The target was a putative Se/S carrier protein-like domain-containing protein from Coriobacteriales, or possibly one domain of it. Its site combined a helical face with neighbouring strands.

Target sequence: MAGHKRHLQAVVAFDSTYEALECERVCKERSIPGRLIPTPVAIKADCGLAWAMPPEVRSALEKAAAGNFLPSGIYELEL

Starting nanobody: QVQLVESGGGSVQAGGSLRLSCAASGSGYIILVMGWYRQAPGKQRELVAAIDTDGNADYADFVKGRFTISRDNAKNTVYLQMNSLKPEDTAVYYCKAIATRISDPDEVYDYWGQGTQVTVSS

Modelled complex:
Amino acid sequence: MAGHKRHLQAVVAFDSTYEALECERVCKERSIPGRLIPTPVAIKADCGLAWAMPPEVRSALEKAAAGNFLPSGIYELEL
Amino acid sequence: QVQLVESGGGSVQAGGSLRLSCAASGSGYIILVMGWYRQAPGKQRELVAAIDTDGNADYADFVKGRFTISRDNAKNTVYLQMNSLKPEDTAVYYCKAIATRISDPDEVYDYWGQGTQVTVSS
């Protein structure tokens, strides 16, 4: 894609929309970098929303998830 | 742009019912998720219920089966039926949509309604 530079991202998948929305809420509250995206076709998930973030913040995301939301998987993809 | 218009808020006594509506309009977007949040005075905004394009609905634990979210795809409208209302449900209720732009389908954007007040008195 001309002019578009792809970057390696960690992509969090979810089993439900509620979990995806809670991930967004908690991450924004704690200033953890990332954003919602449509779930990439390469990822099999029950939810059409996923969370994309720089790979280096994965451990911060995992700490935030405990007691707040449940990832169904975390994948590294070039986006 | 997606525009969201909420209606149906008001005052009821505990044990009563209200039905909130949120109509979405706009062009150049595909709405992936719609949902309801609420914010009581002095508290953070919290997710109440969400529904995807397939009609899969999810609820916060505090709902305990008292609220039902539904959608009418022909009208681009979602509803929140609130039964067995408690004073603790008093809040401003906000409709949210998460949408992708047709020109930028790899990204999503949040859209919010202006909010509708729900007041439940004992």
């Amino acid at each position: 894609m001309a002019g578009h530079k792809r970057h390696l991202q960690a992509v969090v998948a979810f089993d439900s929309t509620y979990e995806a929305l809670e991930c967004e809420r908690v991450c924004k509250e704690r200033s953890i970098p990332g954003r919602l995206i449509p779930t990439p076709v390469a990822i099999k998930a029950d939810c059409g929303l996923a969370w994309a973030m720089p790979p280096e913040v994965r451990s911060a995301l995992e700490k935030a998830a405990a007691g707040n939301f449940l990832p169904s998987g975390i994948y590294e993809l070039e986006l | 742009q997606v525009q969201l218009v909420e209606s149906g808020g008001g005052s009821v006594q505990a044990g009563g019912s209200l039905r909130l509506s949120c109509a979405a309009s706009g062009s150049g977007y595909i709405i992936l998720v719609m949902g309801w949040y609420r914010q009581a005075p002095g508290k953070q905004r919290e997710l109440v219920a969400a529904i995807d394009t397939d009609g899969n609905a999810d609820y916060a634990d505090f709902v305990k089966g008292r609220f039902t979210i539904s959608r009418d795809n022909a009208k681009n409208t979602v509803y929140l039926q609130m039964n067995s209302l408690k004073p603790e449900d008093t809040a401003v209720y906000y409709c949210k949509a998460i949408a992708t732009r047709i020109s930028d389908p790899d990204e999503v954007y949040d859209y919010w309604g202006q909010g509708t007040q729900v007041t439940v008195s004992s």

Numbering runs sequentially along each chain, not by an antibody scheme. All structures and binding effects here were computed, not measured.

The starting nanobody covered the target's helical Tyr18 and Leu21 with framework and CDR2 residues, while CDR3 lay along the strand from Arg35 to Pro38. Each variant carried substitutions in the template, the best nanobody so far.

## Variant 1

D52L+Y59E+P105L was a drop, predicted to bind far worse. These positions had only grazed the target's Thr17, Tyr18 and Pro38. No reliable pose emerged, and such faint contacts did not explain why.

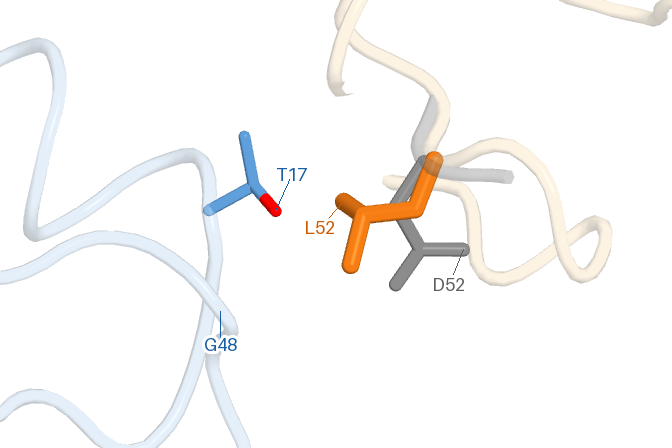
D52L, overlaid on the template's pose near target Thr17 and Gly48, with the old side chain gray, the new orange and target residues blue. Here and below, any dashes link polar atoms that lie close in one sampled model; the text goes by what most predictions agree on, which may be fewer bonds.

## Variant 2

Predicted affinity for Y59F+P105L+E107F went down. Positions 59 and 105 stayed marginal. The binder's Phe107 rested against the target's Arg35 but could not form glutamate's salt bridge, the likeliest cost.

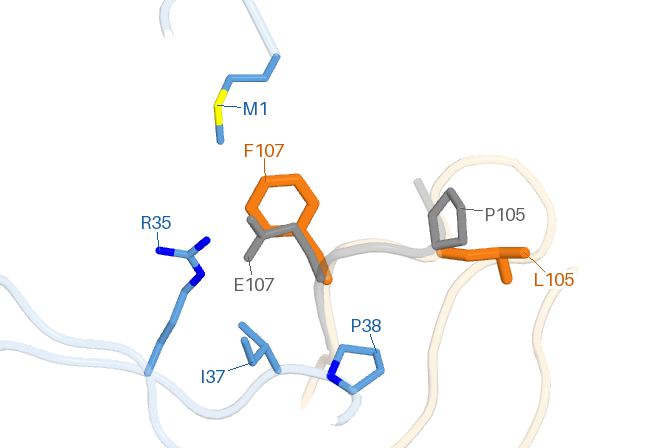
E107F and P105L near target Arg35, Ile37 and Pro38.

## Variant 3

As I read the prediction, D58N+P105R+D106H was a large loss for binding. The binder's Asp58 had leaned on the target's Tyr18, while the other two skimmed the strand. Without a dependable pose, the cause stayed unclear.

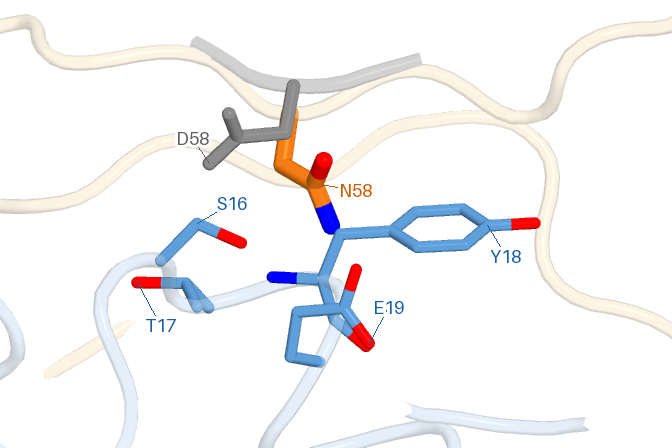
D58N, overlaid on the template's pose near target Thr17 and Tyr18.

## Variant 4

With D58L+K96N+I98W, predicted engagement with the target faded sharply, leaving no trustworthy pose. Asparagine could not keep the binder's Lys96 salt bridge to target Glu24, and tryptophan may have been too bulky where Ile98 had met target Leu21 and Leu49.

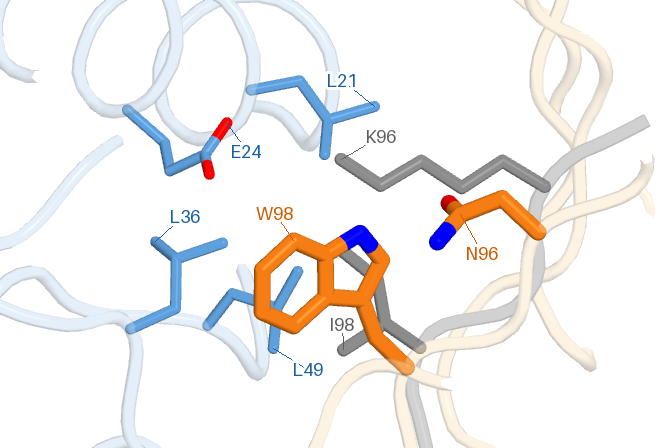
I98W and K96N near target Leu21, Glu24 and Leu49.

## Variant 5

In D52Y+D110Y, predicted recognition was far poorer than in the template, and the pose was unresolved. Tyrosine removed the charge that had paired the binder's Asp110 with target Lys28, though the added bulk at position 52 could also have mattered.

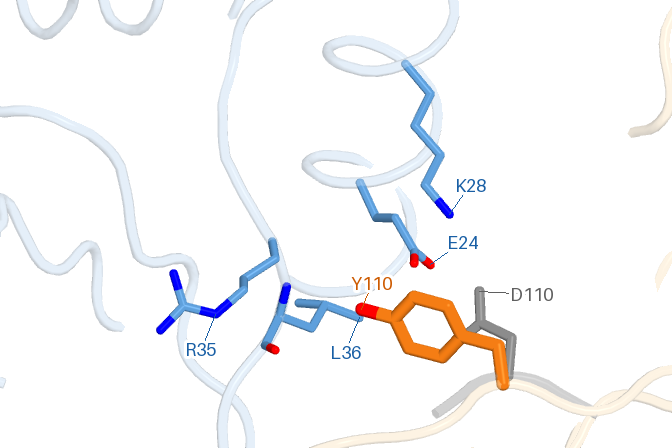
D110Y, overlaid on the template's pose near target Glu24 and Lys28.

## Variant 6

Between the template and A50M+D52N, the better predicted binder was the template, by far. No convincing pose formed. Methionine may have crowded target Thr17 and Leu21, which alanine had just brushed, but every replacement of the binder's Asp52 had also accompanied a lost pose.

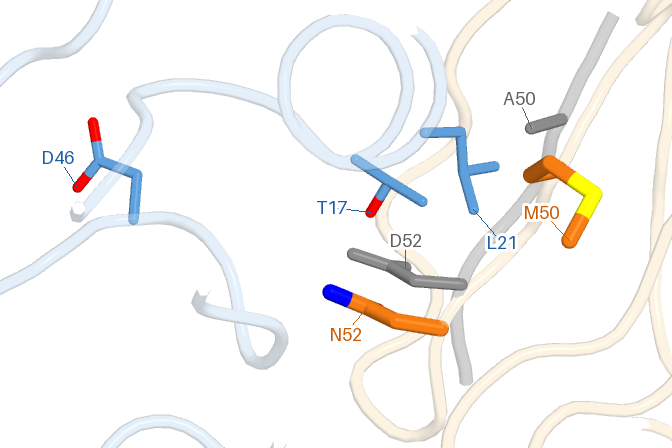
A50M and D52N near target Thr17, Leu21 and Asp46.

## Variant 7

V108T+D110E was a keeper, predicted to bind better, and became the template. Threonine, shaped much like valine, kept the packing on target Leu36, Ile37 and Pro38 and added a hydrogen bond to the Leu36 backbone, a plausible source of the gain. The binder's Glu110 still paired with target Lys28, and its Leu47 and Ile98 newly reached target Glu22 and Leu36, respectively.

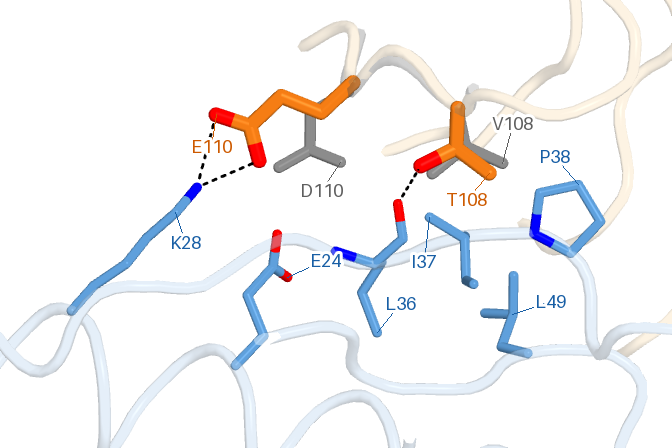
V108T and D110E near target Glu24, Lys28, Leu36 and Pro38.

## Variant 8

Predicted affinity for D58I+E107D fell steeply. The shorter Asp107 still bridged to target Arg35, and Ile58 touched target Thr17 as well as Tyr18. However, the binder's Gln44, Leu47 and Ala60 each lost a helix contact, suggesting that the framework had shifted.

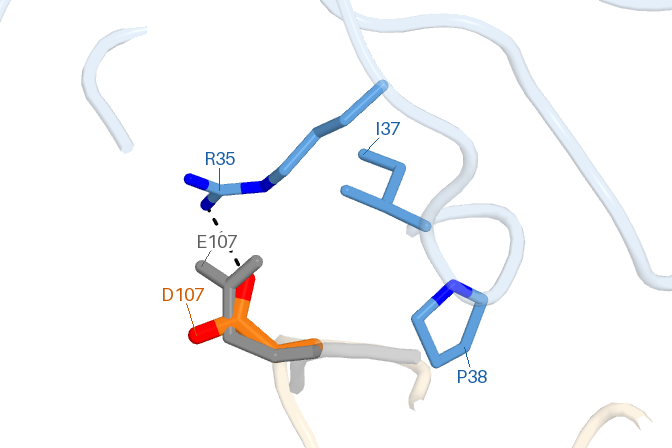
E107D near target Arg35, Ile37 and Pro38.

## Variant 9

By my reading, Y59F+I98V was a predicted gain for binding, and it became the template. The smaller Val98 kept isoleucine's contacts with target Leu36 and Leu49, while Phe59 remained peripheral. The unchanged contacts left the gain unexplained.

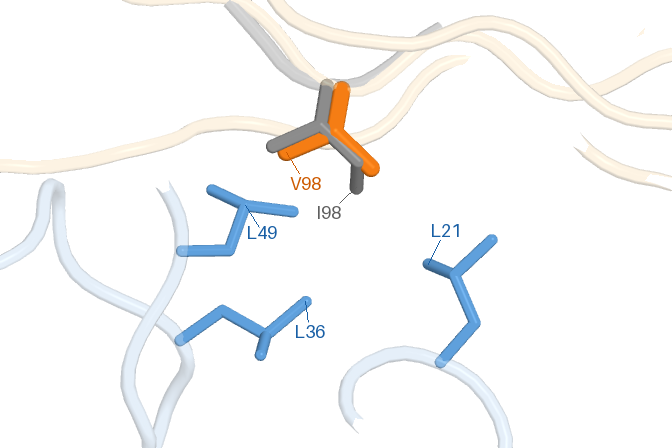
I98V near target Leu21, Leu36 and Leu49.

## Variant 10

With L32K+D58E, predicted engagement remained about steady, so the template stayed. The binder's Lys32 still lay against target Leu49, and the longer Glu58 added a hydrogen bond to target Ser16. Elsewhere, the binder's Val33 gained target Leu21 while its Ala60 lost Tyr18, perhaps an even trade.

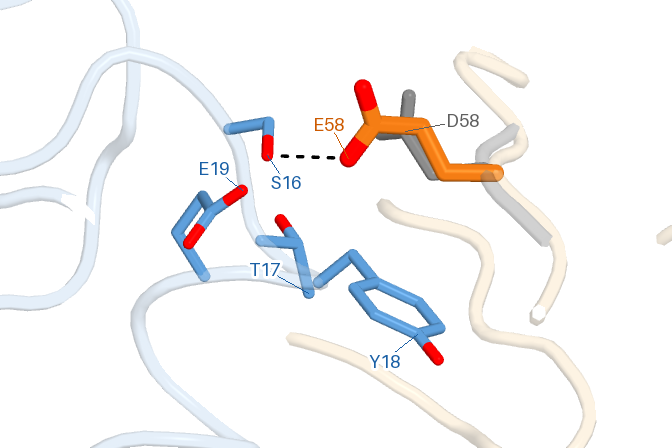
D58E near target Ser16 and Tyr18.

## Variant 11

In V33I+E110V, predicted recognition was poorer than in the template. The binder's Ile33 additionally reached target Leu21, but its Val110 gave up the salt bridge to Lys28. That loss probably outweighed both the extra packing and any relief from sitting near the target's acidic Glu24.

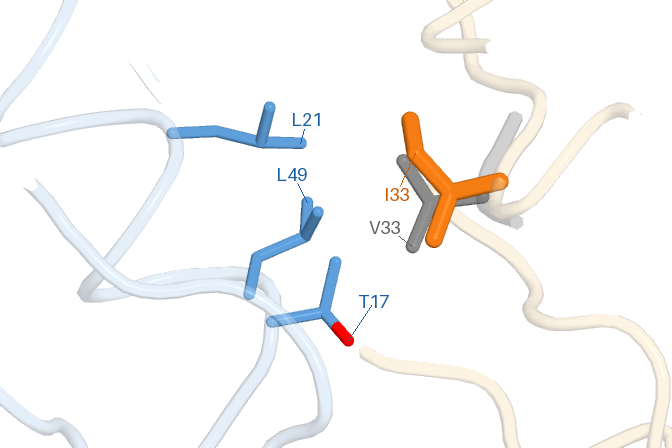
V33I near target Thr17, Leu21 and Leu49.

## Variant 12

Of the template and D54Y+T108V, the template was the better predicted binder. Position 54 made no lasting contact in either. Valine kept the strand packing but lost the hydrogen bond to the target's Leu36 backbone, supporting a role for threonine's hydroxyl.

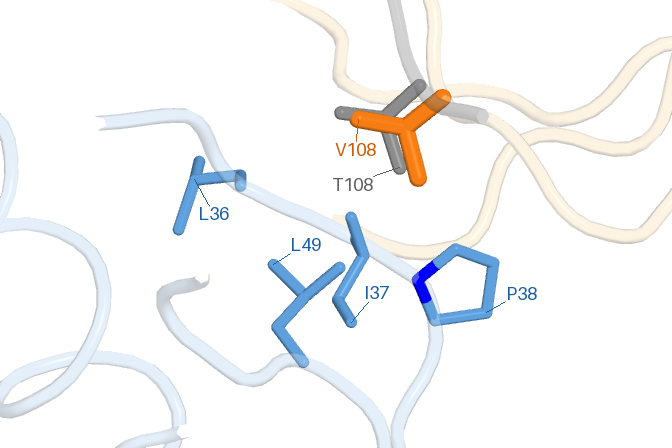
T108V near target Leu36, Ile37 and Pro38.

## Variant 13

F59S+I102E+E110D was a keeper, expected to bind better, and became the template. The restored Asp110 paired with target Lys28 as glutamate had, Ser59 hardly met the target, and Glu102 had no stable partner there. The contacts offered no explanation.

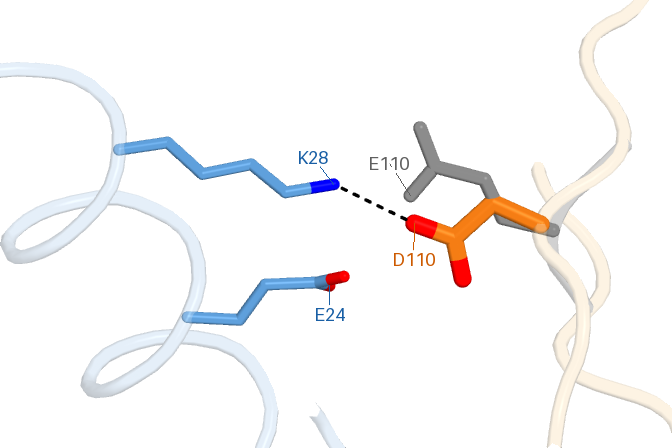
E110D near target Glu24 and Lys28.

## Variant 14

Predicted affinity for V33L+V98W dropped sharply, with no credible pose. Both valines had touched target Leu49, so enlarging them together may have overfilled that region. Tryptophan at 98 had now twice accompanied a lost pose.

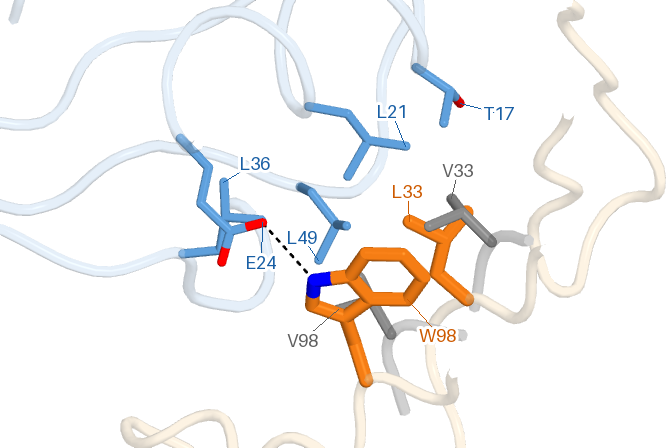
V33L and V98W near target Thr17, Leu21, Leu36 and Leu49.

## Variant 15

To my eye, K96R+P105R was a predicted non-event for binding, and it was not retained. The binder's Arg96 kept the salt bridge to target Glu24 but approached the positive Lys28, whose bridge to binder Asp110 disappeared. Arg105 stayed marginal. A new contact between binder Leu32 and target Pro38 may have compensated.

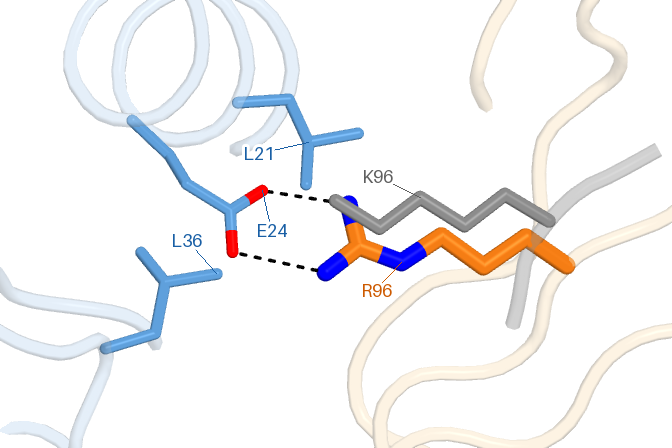
K96R near target Leu21, Glu24 and Leu36.

## Variant 16

With V98F+E107Y, modelled engagement faded greatly. The binder's Phe98 added contacts with target Leu21 and Glu24, but Tyr107 lost the salt bridge to Arg35, and binder Lys96 now sat near the target's like-charged Lys28. Crowding and lost charge pairing were both plausible causes.

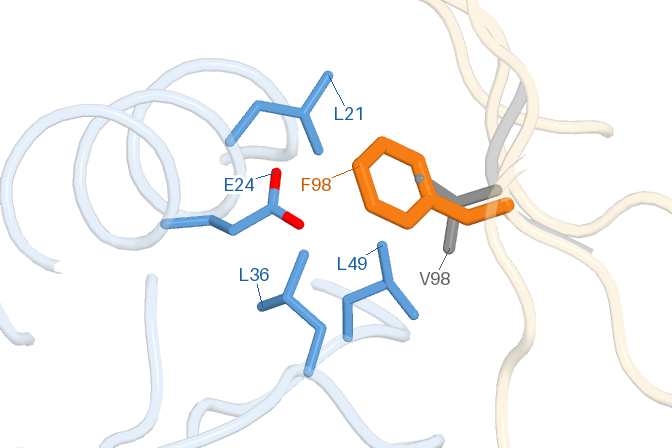
V98F near target Leu21, Glu24, Leu36 and Leu49.

## Variant 17

In L32E+P105R, predicted recognition about equalled that of the template, which stayed. The binder's Glu32 largely withdrew from target Leu49, and Arg105 only grazed Pro38. Position 32 had now tolerated either charge, suggesting that its packing mattered little.

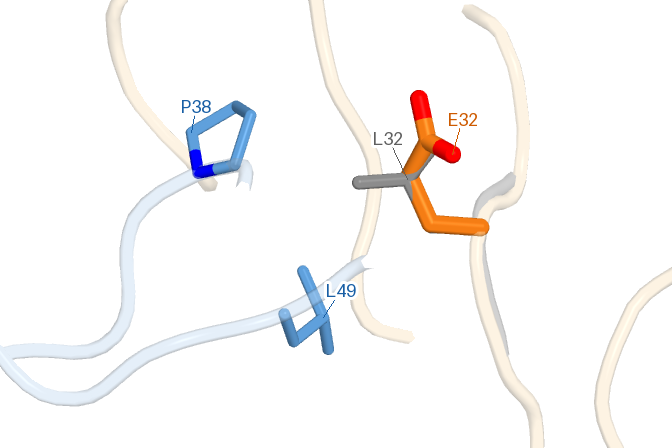
L32E near target Pro38 and Leu49.

## Variant 18

Between the template and D58E+T108R+D110G, predictions strongly favored the template. The binder's Arg108 reached target Leu49 but lost the backbone hydrogen bond, and Gly110 abandoned Lys28. Glu58 bonded to target Ser16 but neared the acidic Glu19. Having been tolerated earlier, it seemed the least likely culprit.

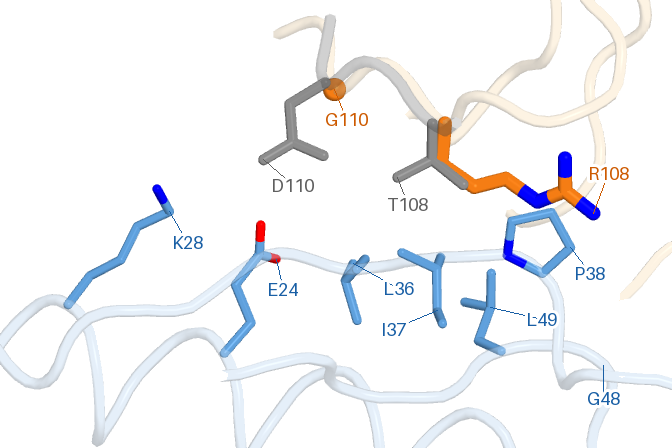
T108R and D110G near target Lys28, Leu36, Pro38 and Leu49.

## Variant 19

P105G+E107Y+T108S was a drop, predicted to bind far worse. Serine kept the hydrogen bond to target Leu36 but, lacking threonine's methyl group, lost the strand packing. Tyr107 again had no salt bridge to target Arg35, and Gly105 may have loosened the loop.

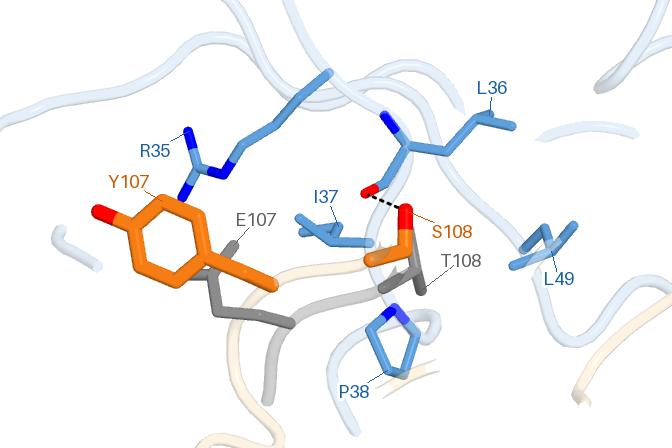
T108S and E107Y near target Arg35, Leu36 and Pro38.

## The resulting design

Variant 13 was the best overall, with a confidently modelled interface and far better predicted binding than the start. Its net substitutions were Y59S+I98V+I102E+V108T.

Final sequence: QVQLVESGGGSVQAGGSLRLSCAASGSGYIILVMGWYRQAPGKQRELVAAIDTDGNADSADFVKGRFTISRDNAKNTVYLQMNSLKPEDTAVYYCKAVATRESDPDETYDYWGQGTQVTVSS

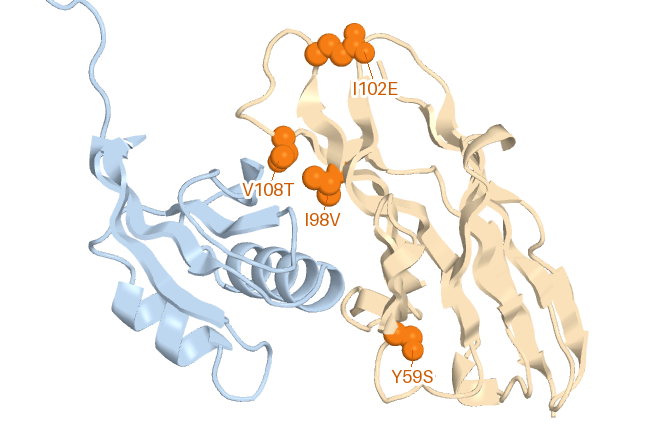
The final complex, with the target pale blue, the binder pale orange and side chains that differ from the start as orange spheres.

Because substitutions always came in groups, individual preferences remained inferences. Along the target's strand, the predictions favored threonine at binder position 108, which both packed and bonded to the Leu36 backbone. They also favored three charge pairs: binder Glu107 with target Arg35, lysine or arginine at 96 with Glu24, and aspartate or glutamate at 110 with Lys28.

Near target Leu49, compact valines were favored at binder positions 33 and 98. The binder's Leu47, Ala50, Asp58 and Ala60 covered target Tyr18, with glutamate also tolerated at 58, while positions 32, 59 and 105 allowed some variety. The predictions argued against aromatics at 98 or 107, uncharged residues at 58 or 110, and replacing Asp52. Extra contacts were no guarantee of better predicted binding, especially when a salt bridge or backbone hydrogen bond was lost alongside them.